# Nanobody design against a heavy-metal-associated domain-containing protein

Target, heavy-metal-associated domain-containing protein: MKKKFKLEDLDCANCAAKMEDAIKKIPGVNDASVSFMTQKMSIDAEDAKFDEIMKEVVAVCAKVEPDCKILF

Starting nanobody, numbered sequentially rather than by an antibody scheme: EVQLVESGGGLVQPGGSLRLSCAASDYISSLFSIGWYRQAPGKGREFVAAIFSNGKIYYADSVKGRFTISRDNSKNTVYLQMNSLRAEDTAVYYCAADEGDDSIELYWGQGTQVTVSS

The two are predicted to dock like this:
């Protein structure tokens, strides 16, 4: 399952890269992109675990940039 | 679809200046973002600077205070003024833009070479 989400307050291009790298390490994530210029992310992950994986995505993004919000 | 054409690259001595231009095929005021990346030999593309539709301007830490991004809506052109150039600024500079659709992909120009060498 591949879904895209808008981001608010992603203010740092290096933070986007750090988020992307951290998301790719989550078990069940097939691929991920975090784009500074579009203020969006794309997550490709296992269908059955997608909601659980997204909770981990929120957690890892908050550690990198607490002010950045993922818009569901 | 947005077409981007860079110009203004060249050879310059350390401490010198160059001004890059990026001409867009559509109104730059309608883009979500437009800016510059660069790619040095053997490295990936690195963010340099961007202007977003809300007026916010961002710079990479490595260029803050030396580079200035600006736009001229009447000419549909974004500029990168590069001052105090260093050897590590040597790269192909790419203009990139987001049209603001649902895609995560950027539109890219062909690139313009900047070489800083004594």

All structures and outcomes here are computed predictions, and none has been checked by experiment.

## CDR1, CDR2 and the target loops

The first mutant combines Y58W with S103T and is predicted to be severely damaging. In the starting design, binder Tyr58 in CDR2 hydrogen-bonds to target Asp11 and lies against both Asp11 and Phe36, while Ser103 in CDR3 only grazes the target. The mutant cannot be placed reliably. Tryptophan is bulkier and lacks tyrosine's hydroxyl, which may matter, but the two swaps cannot be separated.

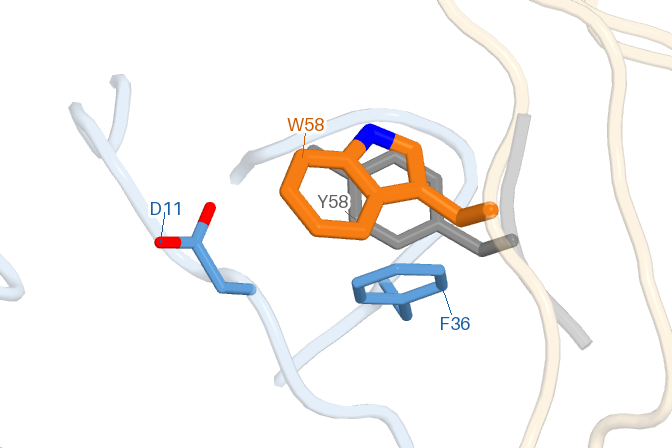
Y58W beside target Asp11 and Phe36, with the old side chain in gray, the new one in orange and target residues in blue. Dashes in these pictures mark polar contacts in a single prediction; the description keeps to bonds found in a majority of the models.

With G35T and F52Y, predicted affinity decreases sharply. The parent sequence, still the starting design, rests Phe52 of CDR2 against target Phe36, Met37 and Gln39, and Gly35 of CDR1 just reaches Met37. Both swaps add atoms near that methionine, so crowding is plausible, though there is no dependable model of the complex to confirm it.

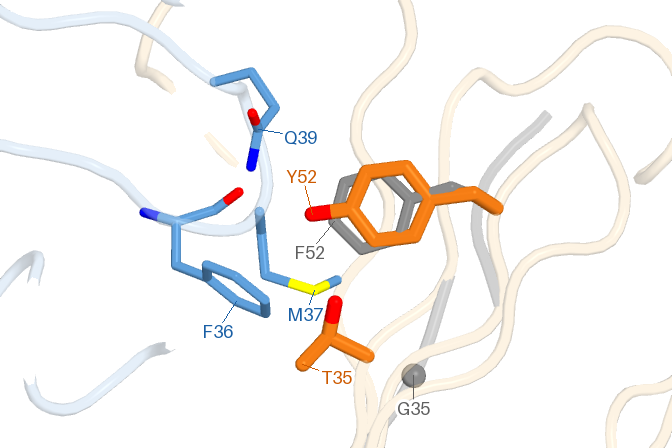
F52Y and G35T laid onto the parent's pose, with target Phe36, Met37 and Gln39.

Pairing S33I with S103D is strongly disfavored by the calculation. Binder Ser33 in CDR1 touches target Met37 and hydrogen-bonds to its backbone, a bond that an isoleucine side chain cannot make. The other swap puts a negative charge at the edge of the interface. No convincing binding mode emerges, and either could be responsible.

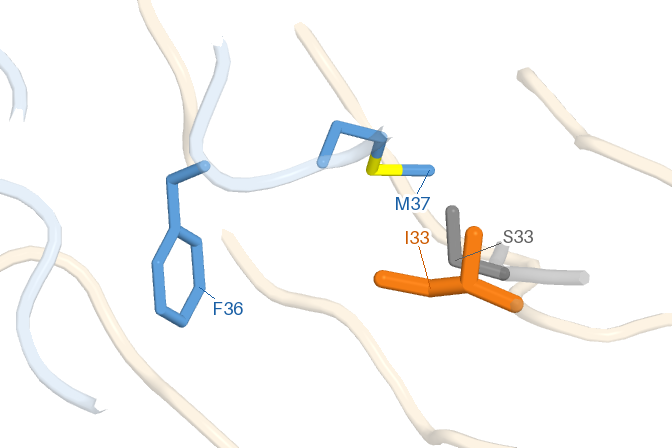
S33I next to target Phe36 and Met37.

The mutant carrying K56R and L106P outperforms the parent sequence in silico. In CDR2, Lys56 hardly reaches target Asp11, whereas Arg56 forms a salt bridge with it. In CDR3, Pro106 keeps leucine's contact with target Met37 and adds Thr38. Nearby, binder Ile104 gains backbone hydrogen bonds to target Ser35 and Thr38, and trades packing against target Ser33 and Ser35 for Lys4. Arginine's reach and proline's stiffening of the loop could each contribute. Both swaps are carried forward.

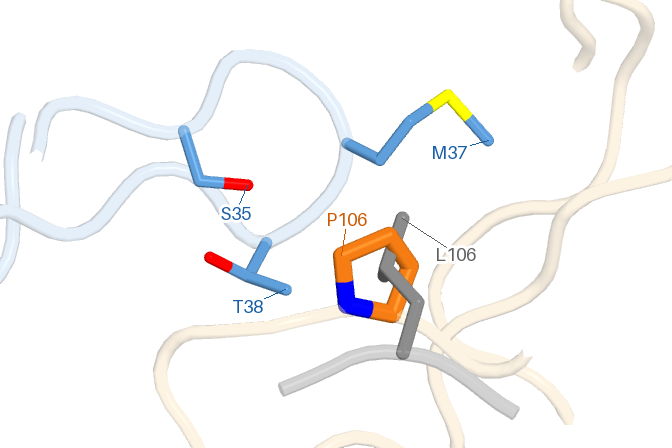
L106P with target Ser35, Met37 and Thr38.

G35P together with Y58R is predicted to weaken binding greatly. The binder gives up the aromatic ring that meets target Asp11 and Phe36, and proline is likely to strain the strand at position 35. Arginine might seem a natural partner for Asp11, but the modelled complex is too uncertain to show what it does.

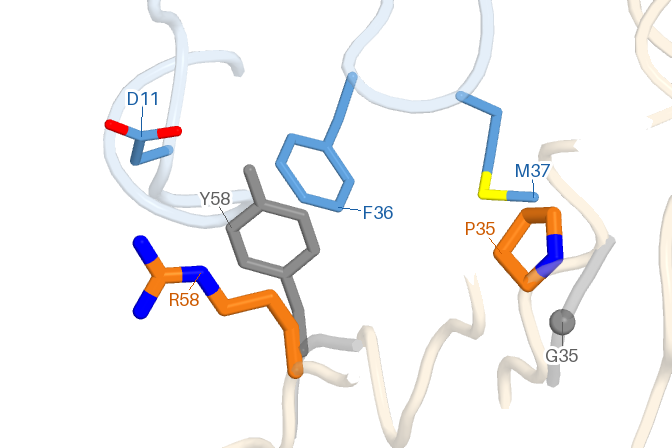
Y58R and G35P superimposed on the parent's pose, near target Asp11, Phe36 and Met37.

On its own, F52R underperforms by a wide margin in silico. Binder Arg52 gains a salt bridge to target Asp11 and a hydrogen bond to the backbone of Leu10, and it still meets Phe36 and Gln39. However, binder positions 52 and 33 both stop packing against target Met37, and binder Phe32 loses target Thr38. The new polar bonds apparently cannot replace a snug nonpolar cover over the methionine.

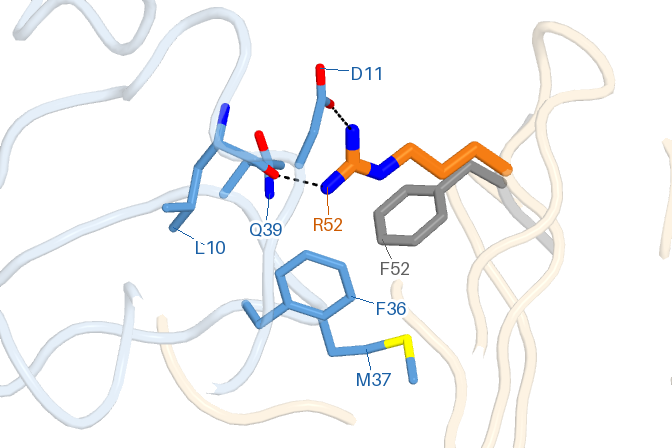
F52R among target Leu10, Asp11, Phe36, Met37 and Gln39.

## CDR3 and its surroundings

Predicted affinity increases with I104V. Binder Val104 keeps isoleucine's contacts with target Lys4, Lys40 and Ser42, as well as the backbone hydrogen bonds to Ser35 and Thr38, and it adds a contact with Met41. One carbon shorter but still beta-branched, valine probably settles more easily against the target's strands. It joins the parent sequence.

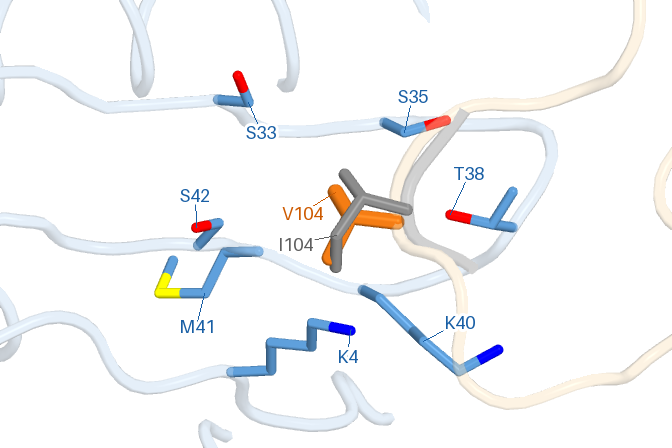
I104V against target Lys4, Ser33, Ser35, Thr38, Lys40, Met41 and Ser42.

The calculation strongly disfavors P106S. Where binder Pro106 sits against target Met37 and Thr38, serine makes only glancing contact, and binder Val104 also loses target Met41 and Ser42. This suggests that the proline ring supplies nonpolar surface and helps hold the neighboring stretch of CDR3 in place.

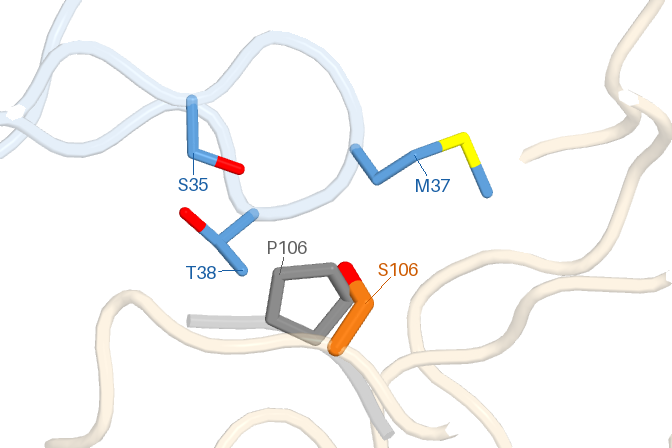
P106S beside target Ser35, Met37 and Thr38.

E99I is predicted to be tolerated, with essentially no change. Neither glutamate nor isoleucine at this CDR3 position makes a lasting contact with the target. Binder Asp102 and Ser103 gain backbone hydrogen bonds to target Lys4 and Lys40, respectively, while binder Phe32 loses target Thr38. These shifts bring no clear benefit, and the parent sequence keeps Glu99.

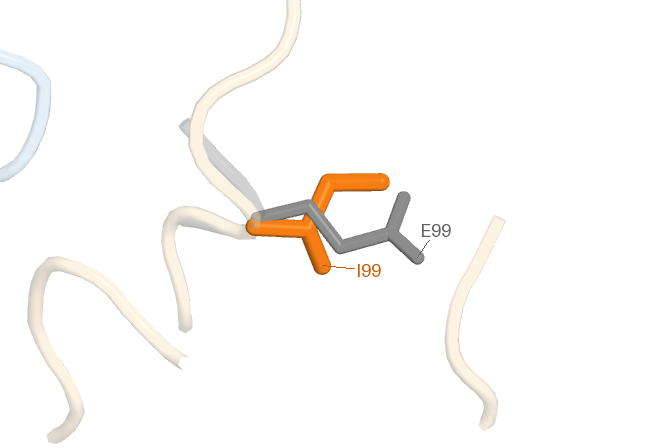
E99I, with no target residue close enough to be drawn.

Introducing S33Y and A96Y together is predicted to be highly damaging. Binder Ser33 hydrogen-bonds to the backbone of target Met37, and Ala96, at the base of CDR3, lies at the fringe of the same residue. Two large rings may overfill this space, although the mutant yields no trustworthy arrangement to inspect.

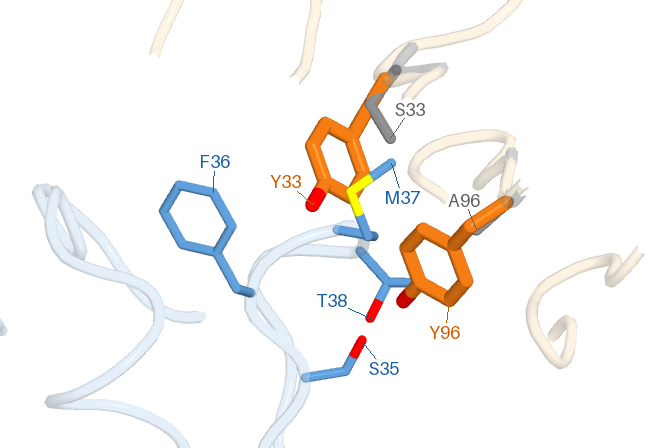
S33Y and A96Y laid onto the parent's pose, with target Ser35, Phe36, Met37 and Thr38.

D102L causes a large decrease in predicted affinity. Binder Asp102 only brushes target Lys4 and Lys40, whereas leucine lies against Lys4, Phe5, Lys6 and Lys40 and makes a backbone hydrogen bond to Lys4. Binder Asp98 and Glu105 also gain salt bridges to target Lys40 and Lys4, respectively. In exchange, binder Val104 loses its contact with target Lys4 and its backbone bond to Ser35, and binder Tyr58 no longer packs against target Asp11. The loop may be pulled out of a better position, but the contacts do not readily explain so large a drop.

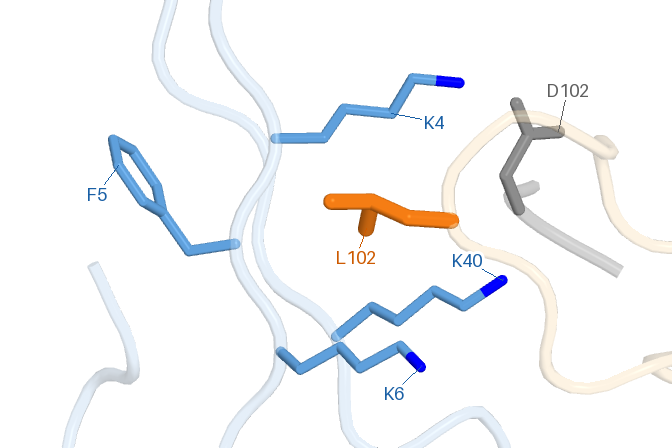
D102L with target Lys4, Phe5, Lys6 and Lys40.

The combination of D98S and S103R is predicted to be advantageous. Binder Ser98 touches target Thr38 as aspartate does, and Arg103 stays peripheral, skimming target Thr38 and Lys40. The pair makes CDR3 less negative, but the nearly unchanged contacts do not account for the gain, and neither swap can be credited alone. Both enter the parent sequence.

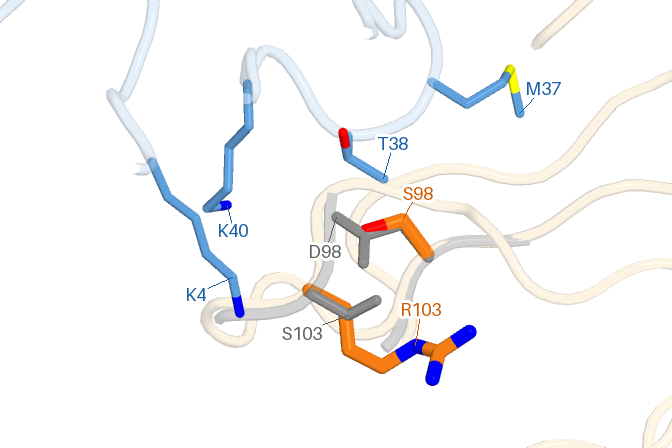
D98S and S103R near target Lys4, Met37, Thr38 and Lys40.

## The Met37 loop and its flanking strands

A mutant with Y58H and V104H substantially underperforms in silico. Binder His58 still meets target Asp11 and Phe36 but lacks tyrosine's hydrogen bond to Asp11. Binder His104 gains packing and a hydrogen bond with target Ser33, while losing the backbone bond to Ser35. Contacts from binder Phe52 to target Gln39 and from binder Ala96 to target Met37 also disappear. Each swap costs a hydrogen bond, so this mutant alone cannot apportion the damage.

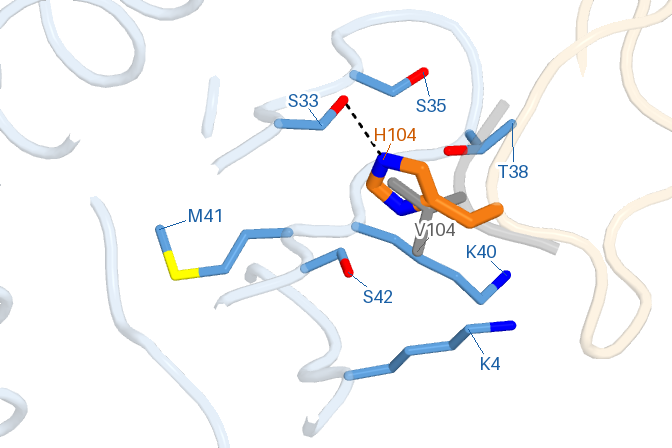
V104H with target Lys4, Ser33, Ser35, Thr38, Lys40, Met41 and Ser42.

The single swap S33K is predicted to weaken binding drastically. It removes the CDR1 hydroxyl that can bond to the backbone of target Met37, and the nanobody no longer finds a well-defined position. A need for a small hydrogen-bonding residue here would explain this, and it would also fit the earlier double mutants containing isoleucine or tyrosine.

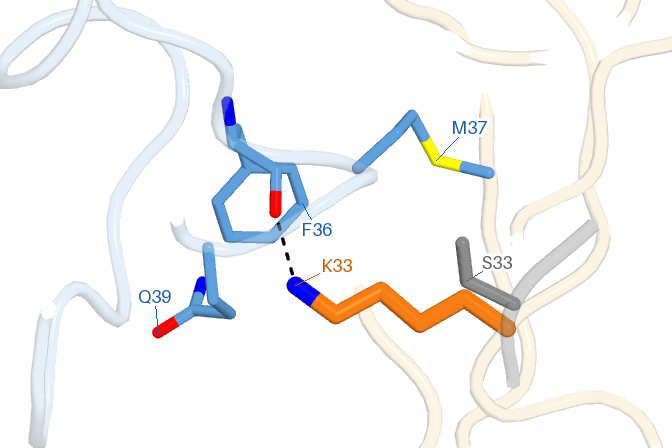
S33K beside target Phe36, Met37 and Gln39.

V104H by itself is heavily disfavored by the calculation. Binder His104 reaches target Ser33 and retains Lys40, Met41 and Ser42, but it gives up Lys4 and the backbone hydrogen bond to Ser35. This swap is therefore enough to do harm without Y58H. The larger, more polar ring probably keeps CDR3 from lying along the target as valine does.

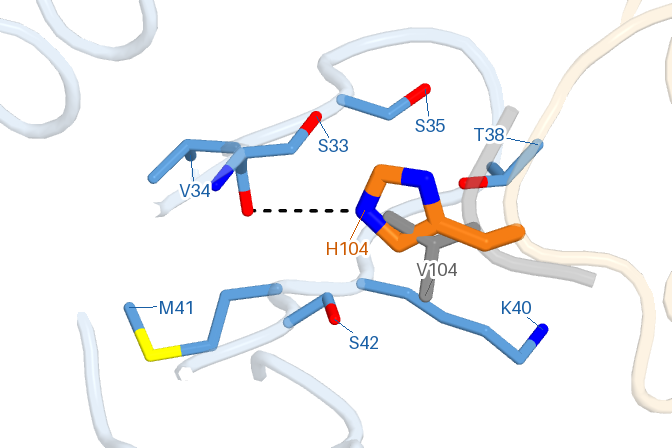
V104H against target Ser33, Val34, Ser35, Thr38, Lys40, Met41 and Ser42.

Predicted affinity decreases steeply when I34P accompanies V104I. Restoring binder Ile104 preserves the backbone bonds but drops the contact with target Met41, reversing an earlier gain. Binder position 34 scarcely meets target Met37 with either side chain, yet binder Phe32 loses target Thr38 and Gln39, and binder Ala96 loses Met37. Proline may distort the CDR1 backbone and displace its neighbors, though its share is not isolated.

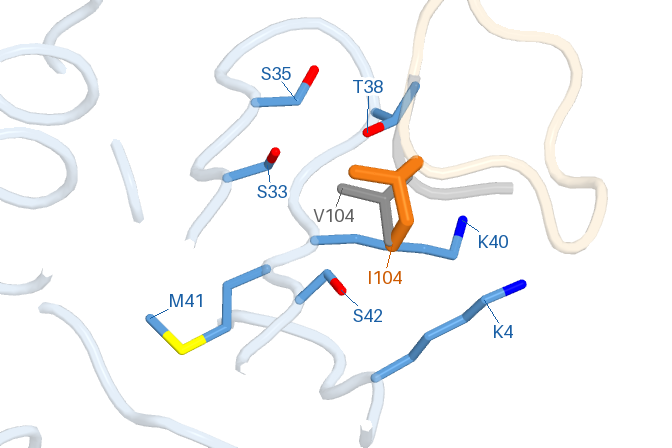
V104I among target Lys4, Ser33, Ser35, Thr38, Lys40, Met41 and Ser42.

The adjacent CDR1 swaps F32Y and S33I are predicted to be very damaging. Binder Tyr32 keeps target Gln39 but loses Thr38. Binder Ile33 leans on target Met37 without serine's hydrogen bond, and binder Phe52 loses touch with that methionine. Added nonpolar bulk seems a poor substitute for the bond, although the tyrosine may also contribute.

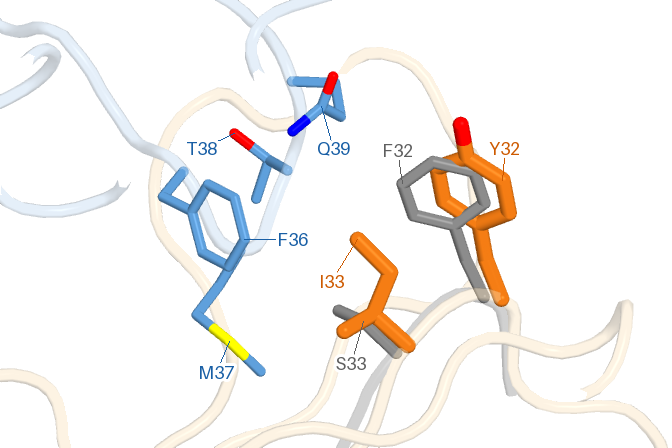
F32Y and S33I with target Phe36, Met37, Thr38 and Gln39.

With Y58K and S98N, the nanobody badly underperforms the parent sequence in silico. Binder Lys58 retains target Phe36 but loses both packing and the hydrogen bond with Asp11, despite its complementary charge. Binder Asn98 touches target Thr38 as serine does. Elsewhere, binder Phe52 loses target Gln39, and binder Ala96 and Pro106 lose target Met37. Removing the tyrosine is a plausible cause, but asparagine could also be unsettling CDR3.

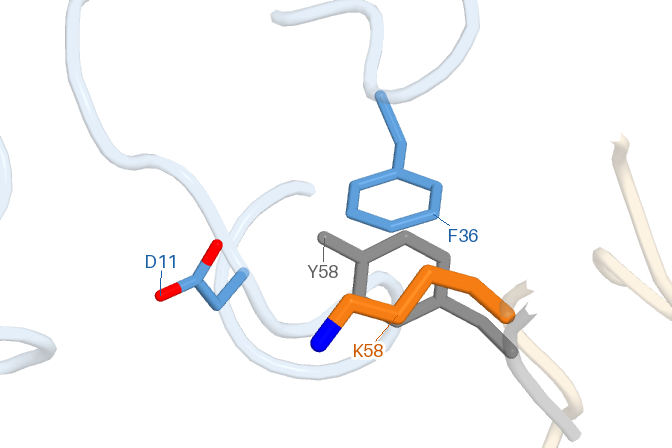
Y58K next to target Asp11 and Phe36.

## The complete interface

The best design carries K56R, D98S, S103R, I104V and L106P. It far outperforms the starting nanobody in silico, and its interface is predicted with confidence.

Final sequence: EVQLVESGGGLVQPGGSLRLSCAASDYISSLFSIGWYRQAPGKGREFVAAIFSNGRIYYADSVKGRFTISRDNSKNTVYLQMNSLRAEDTAVYYCAASEGDDRVEPYWGQGTQVTVSS

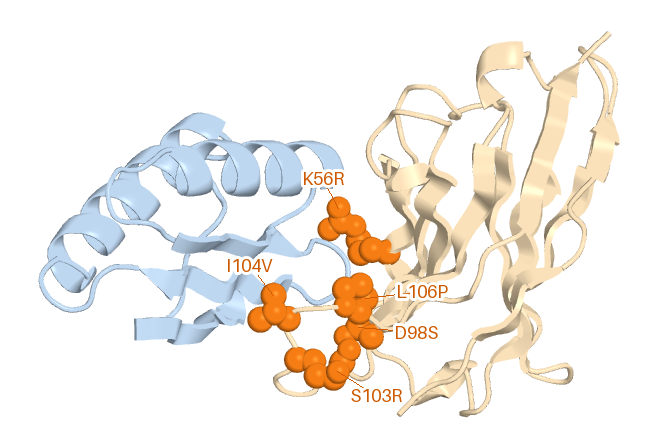
The whole final complex, with the target in pale blue, the binder in pale orange and side chains that differ from the start as orange spheres.

The predictions favor a close, largely nonpolar enclosure for target Met37, formed by binder Tyr37, Ala50, Phe52, Ala96 and Pro106, with a small serine at binder position 33 bonding to the methionine's backbone. Aromatic rings cover the adjoining surface: binder Phe32 meets target Thr38 and Gln39, and framework Phe47 meets target Ala13 and Phe36.

At target Asp11, the favored arrangement combines a salt bridge from binder Arg56 with a hydrogen bond from Tyr58, whose ring also covers target Phe36. Every mutant replacing that tyrosine fares much worse, though each includes a second swap. Along the target's strands, the calculation prefers compact valine at binder position 104, with backbone bonds to target Ser35 and Thr38. Binder Ser98 rests against target Thr38, and binder Asp101 adds a backbone bond to target Lys40.

The predictions argue against larger residues at binder position 33, arginine at 52, leucine at 102, histidine at 104 and serine at 106. Proline at 34 or 35 and extra bulk at 35 or 96 are also suspect, on the evidence of double mutants only. New salt bridges or hydrogen bonds are not expected to help when they cost the packing around target Met37 or the backbone bonding of CDR3 to target Ser35.